Mutating an antibody against 5-hydroxyisourate hydrolase

The target was 5-hydroxyisourate hydrolase from Halalkalibacterium halodurans: MSGKVTTHVLDTSCGKPAAGVVVELWRIVEGGESELLTKAVTNQDGRLDKPLLTENKMARGVYELRFQVGDYFLRNGFVNQAYPFLHVIPVRFGLEDVNEHYHVPLLVAPGGYSTYRGS

The starting binder was an antibody Fv, made of heavy and light variable domains: VH: QVQLVQSGAEVKKPGASVKVSCKASGYNFDRSFTNWVRQAPGQGLEWMGDILPIGGKTQYDKKFQGRVTMTRDTSISTAYMELSRLRSDDTAVYYCAREETSDDPTGFFDVWGQGTTVTVSS VL: DIQMTQSPSFLSASVGDRVTITCRASQGINKALAWYQQKPEKAPKRLIYAASKLESGVPSRFSGSGSGTEFTLTISSLQPEDFATYYCQQAFTASTTFGQGTKLEIK

Co-folded model of the target and the binder:
Amino acid sequence: MSGKVTTHVLDTSCGKPAAGVVVELWRIVEGGESELLTKAVTNQDGRLDKPLLTENKMARGVYELRFQVGDYFLRNGFVNQAYPFLHVIPVRFGLEDVNEHYHVPLLVAPGGYSTYRGS
Amino acid sequence: QVQLVQSGAEVKKPGASVKVSCKASGYNFDRSFTNWVRQAPGQGLEWMGDILPIGGKTQYDKKFQGRVTMTRDTSISTAYMELSRLRSDDTAVYYCAREETSDDPTGFFDVWGQGTTVTVSS
Amino acid sequence: DIQMTQSPSFLSASVGDRVTITCRASQGINKALAWYQQKPEKAPKRLIYAASKLESGVPSRFSGSGSGTEFTLTISSLQPEDFATYYCQQAFTASTTFGQGTKLEIK
């Protein structure tokens, strides 16, 4: 049984997968410190070619996804400001069962986003 | 076929800067992290930082923060590492390396450039 | 930062010997460890990743083991071409670190 952490990014402003979004996974420790564990970039389907975490790095704890959407919007010409309204979207979640799949997708546009635990 | 080719050796004086290039071929440079690792004569490997060409996002080891700048030119699939305020203990071979994205876990380096010798002397 | 300590720093052995190189992490890194071989004037070459998975094209006399904080690289029957320096690398955190290296000399 192997747990994993995955995501899928959909650009709701154009109804297409968001390719080229940098996604970071951080582990949050007591005292407010955080450690960057994994970096990845979404492919043409808005997914990662492999999970952000797999059995070789799964551990119970508090984690935070950081979606670098501002750079994505600027690079694609969807916004033109130096400071887009959304530039880094944090999603903090708990990982309790290291054998479960934690799918955390992002639906995003320049003015708003939604996330949830998917399957 | 997958290849990283680095610029040639450099001799510099203390206080100068050096900029090493790393030209990628045979893979999707834009979506792969390029890492920089150095090795002083007779010493071990020392990670300096990385860059993702999409968006130009960098991360530097704290030892080099403030002196290192990593950049890229996606039109020619080339990464650059610039180290400023050189001192004699910056004399080393500087490598670029591709972070293999198909591994589990990621973060390991499967393809390395040939290395660029930088000598800092008066 | 996660510190990686290799032992021994130098190792002298004969062709046919079994050799073991140890790498210790300052905190648990699960299986996020790789081993590299570096010959003089050459770039490092990856041998093993995920602590125990052998890179394609690497001879089966090389093996890796360990999890958490203690890791070993084993060469079951040393060959003349195995003269090199060996490094471990942790990739548990994105701020990756290498061990200081083990120089293997053939008697």
């Amino acid at each position: 049984m192997s747990g994993k952490v995955t995501t899928h990014v959909l650009d709701t402003s154009c109804g297409k997968p968001a390719a080229g979004v940098v996604v970071e996974l951080w582990r949050i420790v007591e005292g407010g410190e955080s450690e960057l564990l994994t970096k990845a970039v979404t492919n043409q389907d808005g997914r990662l070619d492999k999970p952000l975490l797999t059995e070789n790095k799964m551990a119970r704890g508090v984690y935070e996804l950081r979606f670098q959407v501002g750079d994505y919007f600027l690079r694609n010409g969807f916004v033109n400001q130096a400071y887009p309204f959304l530039h880094v979207i944090p999603v903090r979640f708990g990982l309790e069962d290291v054998n479960e799949h934690y799918h955390v997708p992002l639906l995003v546009a320049p003015g708003g986003y939604s996330t949830y635990r998917g399957s | 076929q997958v290849q990283l080719v680095q610029s040639g050796a450099e001799v510099k004086k203390p206080g100068a800067s050096v900029k090493v290039s790393c030209k990628a071929s045979g893979y999707n440079f834009d979506r792969s992290f390029t890492n920089w690792v150095r090795q002083a004569p007779g010493q071990g490997l020392e990670w300096m930082g990385d860059i993702l060409p999409i968006g130009g996002k960098t991360q530097y080891d704290k030892k080099f923060q403030g002196r290192v700048t990593m950049t890229r030119d996606t039109s020619i699939s080339t990464a650059y590492m610039e180290l400023s305020r050189l001192r004699s203990d910056d004399t080393a071979v500087y490598y670029c390396a591709r972070e293999e994205t198909s591994d589990d876990p990621t973060g390991f380096f499967d393809v390395w450039g040939q290395g660029t010798t930088v000598t800092v002397s008066s | 930062d996660i510190q990686m300590t290799q032992s021994p720093s130098f190792l002298s052995a004969s062709v046919g010997d079994r050799v073991t190189i140890t790498c210790r992490a300052s905190q648990g890194i699960n299986k996020a460890l790789a081993w590299y071989q570096q010959k003089p004037e050459k770039a490092p070459k990856r041998l093993i990743y995920a602590a125990s998975k052998l890179e394609s094209g690497v001879p089966s006399r090389f093996s890796g083991s360990g999890s958490g904080t203690e890791f070993t690289l084993t060469i079951s029957s040393l060959q003349p071409e195995d003269f090199a320096t060996y490094y471990c690398q942790q990739a548990f955190t994105a701020s990756t670190t290498f061990g200081q290296g083990t120089k293997l000399e053939i008697k």

The site spanned several target strands and a loop running from Asp49 to Ala59. The heavy chain's first two binding loops, CDR-H1 and CDR-H2, sat over the strands around target Val22, Lys39 and Val41, while CDR-H3 followed the target loop. The light chain met target Asn56 and Lys57 and the strand at Leu36. Residues are numbered sequentially along each chain, without an antibody numbering scheme. All structures and binding outcomes here were computed rather than measured.

The first mutant, heavy T106G, removed a CDR-H3 side chain that only grazed target Thr38. The prediction was a probable wash against the starting design. The glycine lay just within reach of target Lys50, and the threonine had apparently contributed little in this setting. The mutation was not kept.

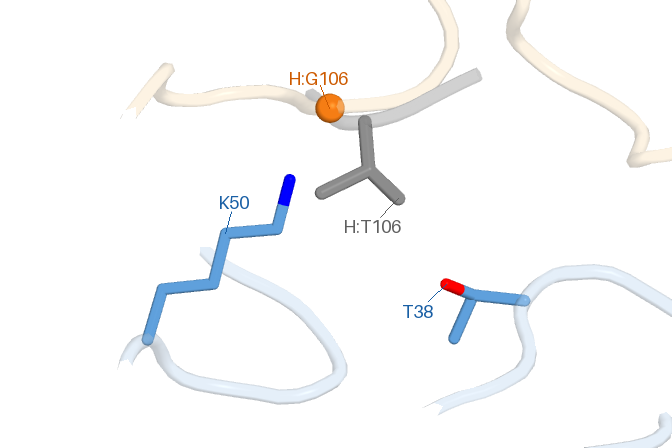
Heavy T106G near target Thr38 and Lys50, with the old side chain in gray, the new residue in orange and target residues in blue. These views use one predicted model apiece and draw its polar contacts as dashes; a bond that most other predictions lack is treated as absent in the text.

Light A50L enlarged a CDR-L2 alanine that brushed target Asn56. It likely made the antibody neither a tighter nor a looser binder in the model. Leucine rested against Asn56, but light Lys31 stopped doing so, which suggests that one contact had simply replaced another. The starting design stayed in place.

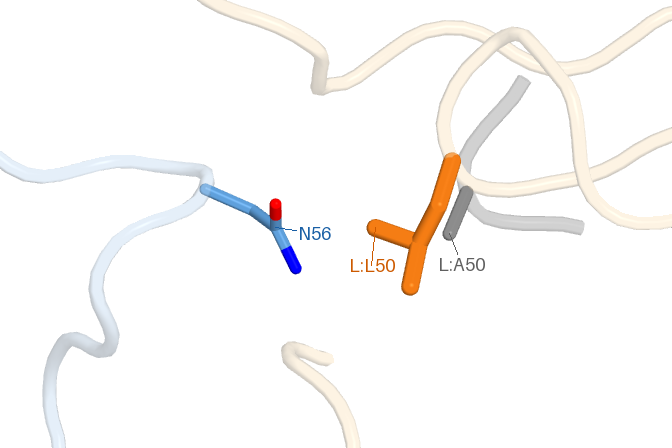
Light A50L beside target Asn56.

Light N30Q lengthened a CDR-L1 asparagine that lay against target Asn56 and Lys57 and hydrogen-bonded to the Asn56 backbone. This mutant was expected to roughly equal the starting design in binding. Glutamine kept the packing and lost the hydrogen bond, so that bond seemed dispensable. Asparagine was retained.

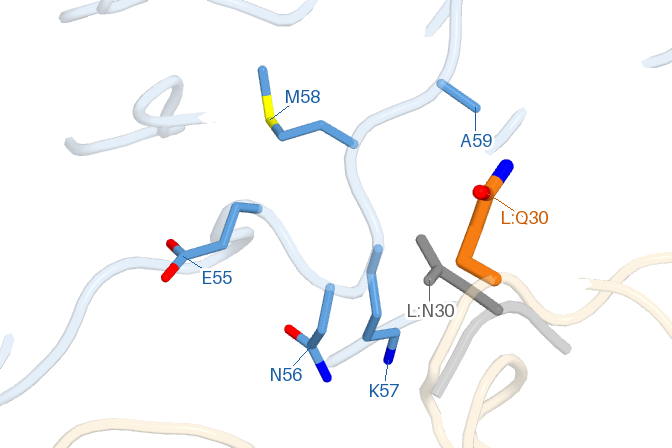
Light N30Q with the target loop from Glu55 to Ala59.

Heavy P105G replaced a CDR-H3 proline that leaned on target Lys57. Here the mutation raised predicted binding, and it was carried forward. Glycine made no lasting target contact itself, but heavy Arg31 gained a salt bridge to target Asp49 and heavy Leu52 reached target Val41, while some contacts along the target loop disappeared. Removing the rigid proline may have let the antibody settle more comfortably over the strands.

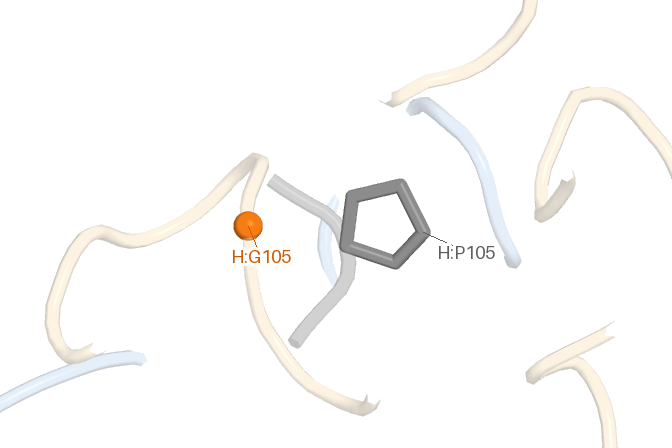
Heavy P105G, with the previous binder laid onto the new pose.

Heavy R31I changed that CDR-H1 arginine. Besides pairing with target Asp49, it touched Val41 and Asn43 and hydrogen-bonded to the backbone of Val41 and Thr42. The mutation made for a far worse predicted binder than the best design so far. Isoleucine kept only the packing against target Val41. A short hydrocarbon side chain offers neither charge nor hydrogen bonds, which probably explained the drop, and arginine stayed.

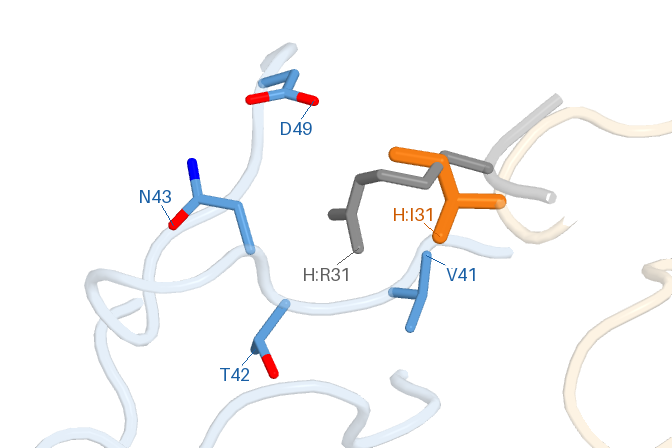
Heavy R31I among target Val41, Thr42, Asn43 and Asp49.

Heavy F33E put an acid in place of a CDR-H1 phenylalanine that rested on target Lys39. The computed result was a probable improvement, and this mutant became the best design so far. Glutamate still lay along the lysine and added a salt bridge to it, while heavy Leu52 picked up target Ala40. The lysine's charged tip likely preferred a polar partner to an aromatic ring.

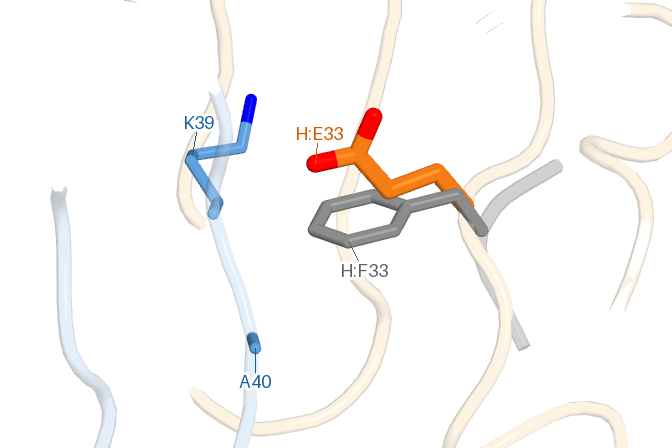
Heavy F33E beside target Lys39 and Ala40.

Heavy K57Y exchanged a CDR-H2 lysine that also lay against target Lys39. By prediction, it likely made the antibody a much looser binder than the best design so far, and it was dropped. Tyrosine instead touched target Val22 and Gln68 and hydrogen-bonded to Asp71, while heavy Glu99 lost a salt bridge to target Lys50. The missing positive charge may have mattered, since heavy Lys57 paired with target Glu24 in several other models.

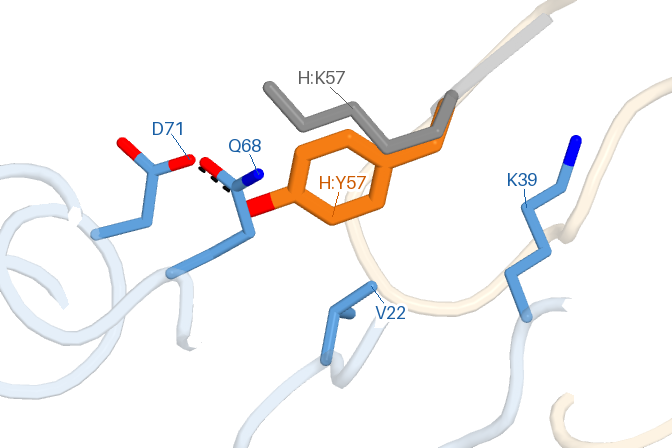
Heavy K57Y with target Val22, Lys39, Gln68 and Asp71.

Heavy L52K introduced a charge at a CDR-H2 leucine nestled against target Val22, Lys39 and Ala40. The mutant was expected to fall far short of the best design so far in binding. It could not be placed reliably on the target, so its contacts were unknown. Burying a positive charge in a largely nonpolar spot beside another lysine was a plausible cause. Leucine remained.

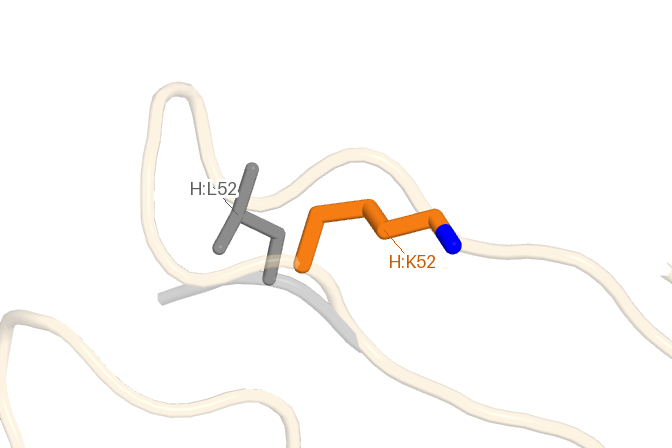
Heavy L52K, with the previous binder superimposed on the new pose.

Light S95V altered a CDR-L3 serine that skimmed target Leu36. Here predicted binding held about steady, and the mutation was left behind. Valine found no consistent partner on the target, so its added nonpolar surface probably went unused.

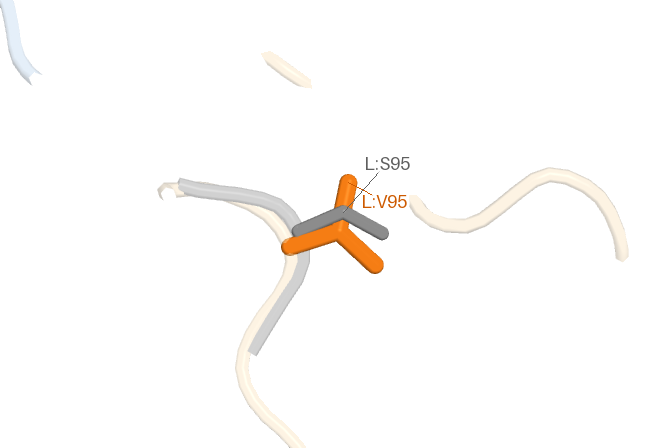
A close view of light S95V.

Light A94V enlarged the neighboring alanine, which packed against target Leu36 and Leu37 and formed backbone-to-backbone hydrogen bonds with them. In the model, this made for an essentially unchanged binder. Valine preserved the packing and the bond to Leu36 but lost the bond to Leu37. Extra bulk seemed to offer nothing at this strand, and alanine was kept.

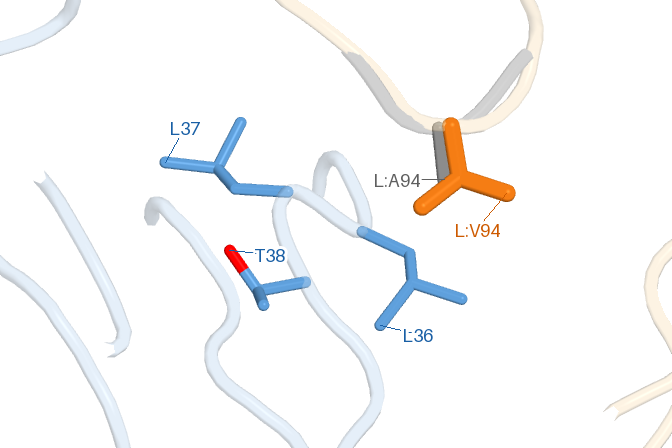
Light A94V alongside target Leu36, Leu37 and Thr38.

Heavy D103Y replaced a CDR-H3 aspartate that sat against target Pro51. The prediction was a probable impairment relative to the best design so far, so aspartate stayed. Tyrosine covered both Pro51 and Thr54, but heavy Asp104 came close to the like-charged target Glu55, and heavy Glu99 lost its salt bridge to target Lys50. Fitting the ring may have shifted CDR-H3 into a poorer arrangement of charges.

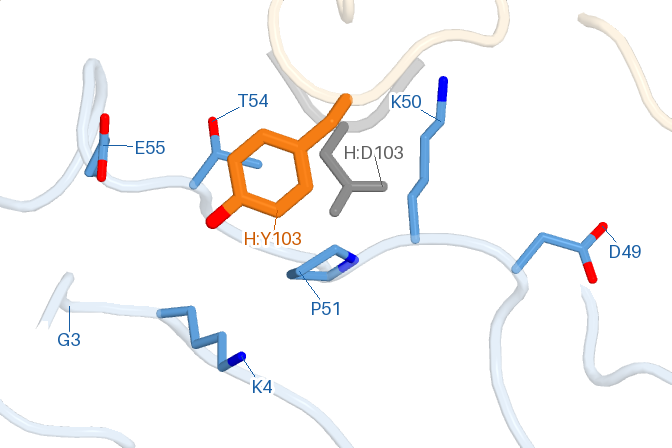
Heavy D103Y with nearby target residues, including Lys50, Pro51, Thr54 and Glu55.

Light F92V shrank a CDR-L3 phenylalanine that lay across target Lys57 and Ala59. It likely left the antibody a looser binder in the model, and it was not adopted. Valine made only a glancing contact with target Leu37, and CDR-H3 lost hydrogen bonds to target Lys50 and Asn56. The smaller side chain was probably too short to support the target loop as the ring had.

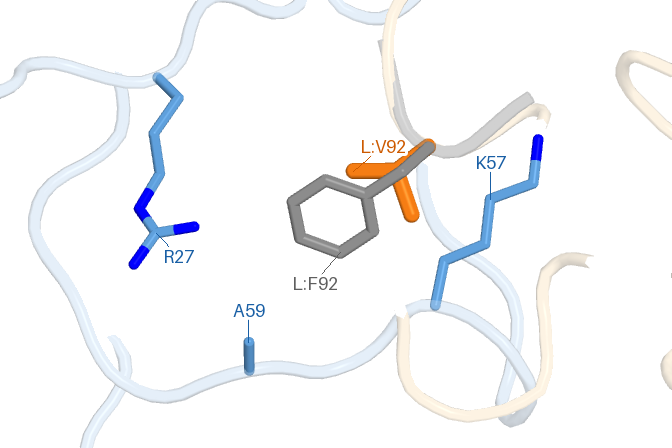
Light F92V near target Arg27, Lys57 and Ala59.

Heavy E33N changed the glutamate introduced earlier, which packed against target Lys39 and formed a salt bridge with it. This mutant was expected to surpass the best design so far in binding, and it was carried forward. Asparagine stayed against Lys39 and hydrogen-bonded to both its side chain and its backbone, although heavy Arg31 lost its bonds to the target backbone. The order of phenylalanine, glutamate and asparagine suggested that a well-fitted polar group mattered more than charge, perhaps because heavy Asp50 already supplied an acid for Lys39.

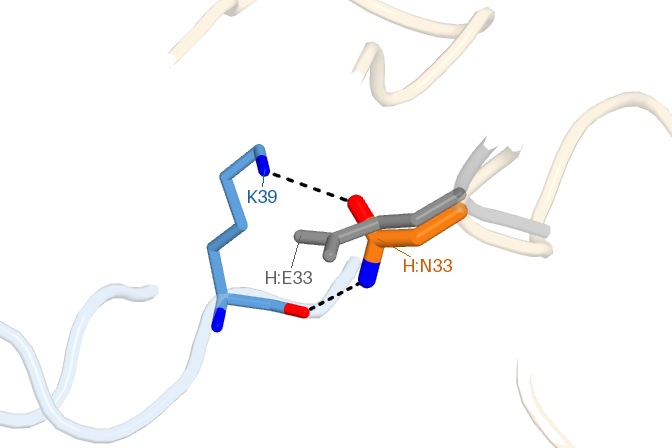
Heavy E33N beside target Lys39.

Heavy T106R replaced a threonine that by now hydrogen-bonded to target Lys50 and, through its own backbone, to target Lys57. Here the mutation lowered predicted binding, and threonine stayed. Arginine kept the Lys57 bond, reached the backbone of target Lys50 and Pro51, and pressed against target Pro51 and Leu52. Meanwhile, heavy Asp103 lost contact with target Pro51, as did heavy Leu52 with target Val41. Since glycine had been tolerated in the starting design, the trouble may have been added bulk or charge.

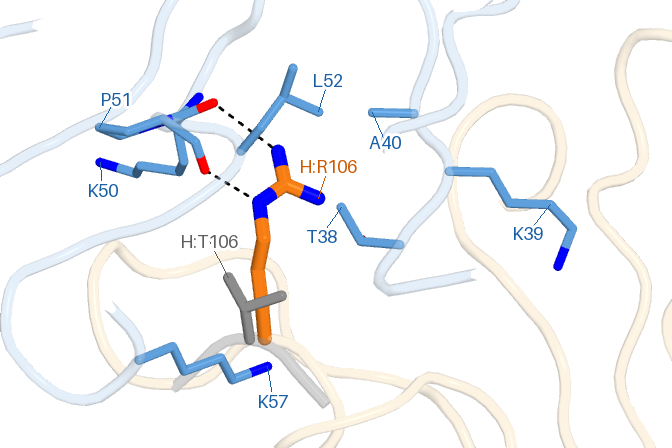
Heavy T106R with surrounding target residues, including Lys50, Pro51, Leu52 and Lys57.

The best design overall carried heavy F33N and heavy P105G and was predicted to bind far better than the start: VH: QVQLVQSGAEVKKPGASVKVSCKASGYNFDRSNTNWVRQAPGQGLEWMGDILPIGGKTQYDKKFQGRVTMTRDTSISTAYMELSRLRSDDTAVYYCAREETSDDGTGFFDVWGQGTTVTVSS VL: DIQMTQSPSFLSASVGDRVTITCRASQGINKALAWYQQKPEKAPKRLIYAASKLESGVPSRFSGSGSGTEFTLTISSLQPEDFATYYCQQAFTASTTFGQGTKLEIK

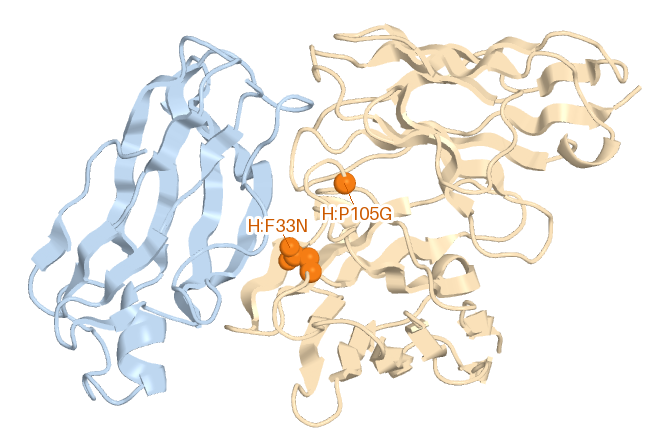
The final complex, with the target in pale blue, the binder in pale orange and the changes at heavy positions 33 and 105 as orange spheres.

Taken together, the predictions favored a binder that surrounded target Lys39 with suitable partners: a compact, neutral hydrogen-bonding side chain at heavy 33 and a nonpolar leucine at heavy 52, alongside the acid at heavy 50, which was never varied. Around that center they favored arginine at heavy 31 and lysine at heavy 57, facing target Asp49 and Glu24. Along the target loop, they preferred a flexible glycine at heavy 105 and a large aromatic ring at light 92. Light 94 held the target's Leu36 strand through backbone bonds and close packing, and alanine was enough there.

The predictions argued against a positive charge at heavy 52, an isoleucine at heavy 31, a tyrosine at heavy 57, a small side chain at light 92, and bulky residues at heavy 103 or 106. Modest enlargements at light 30, 50, 94 and 95 brought no computed benefit. On this surface, the favored changes matched polar groups closely or gave a loop more freedom, and none made a side chain larger.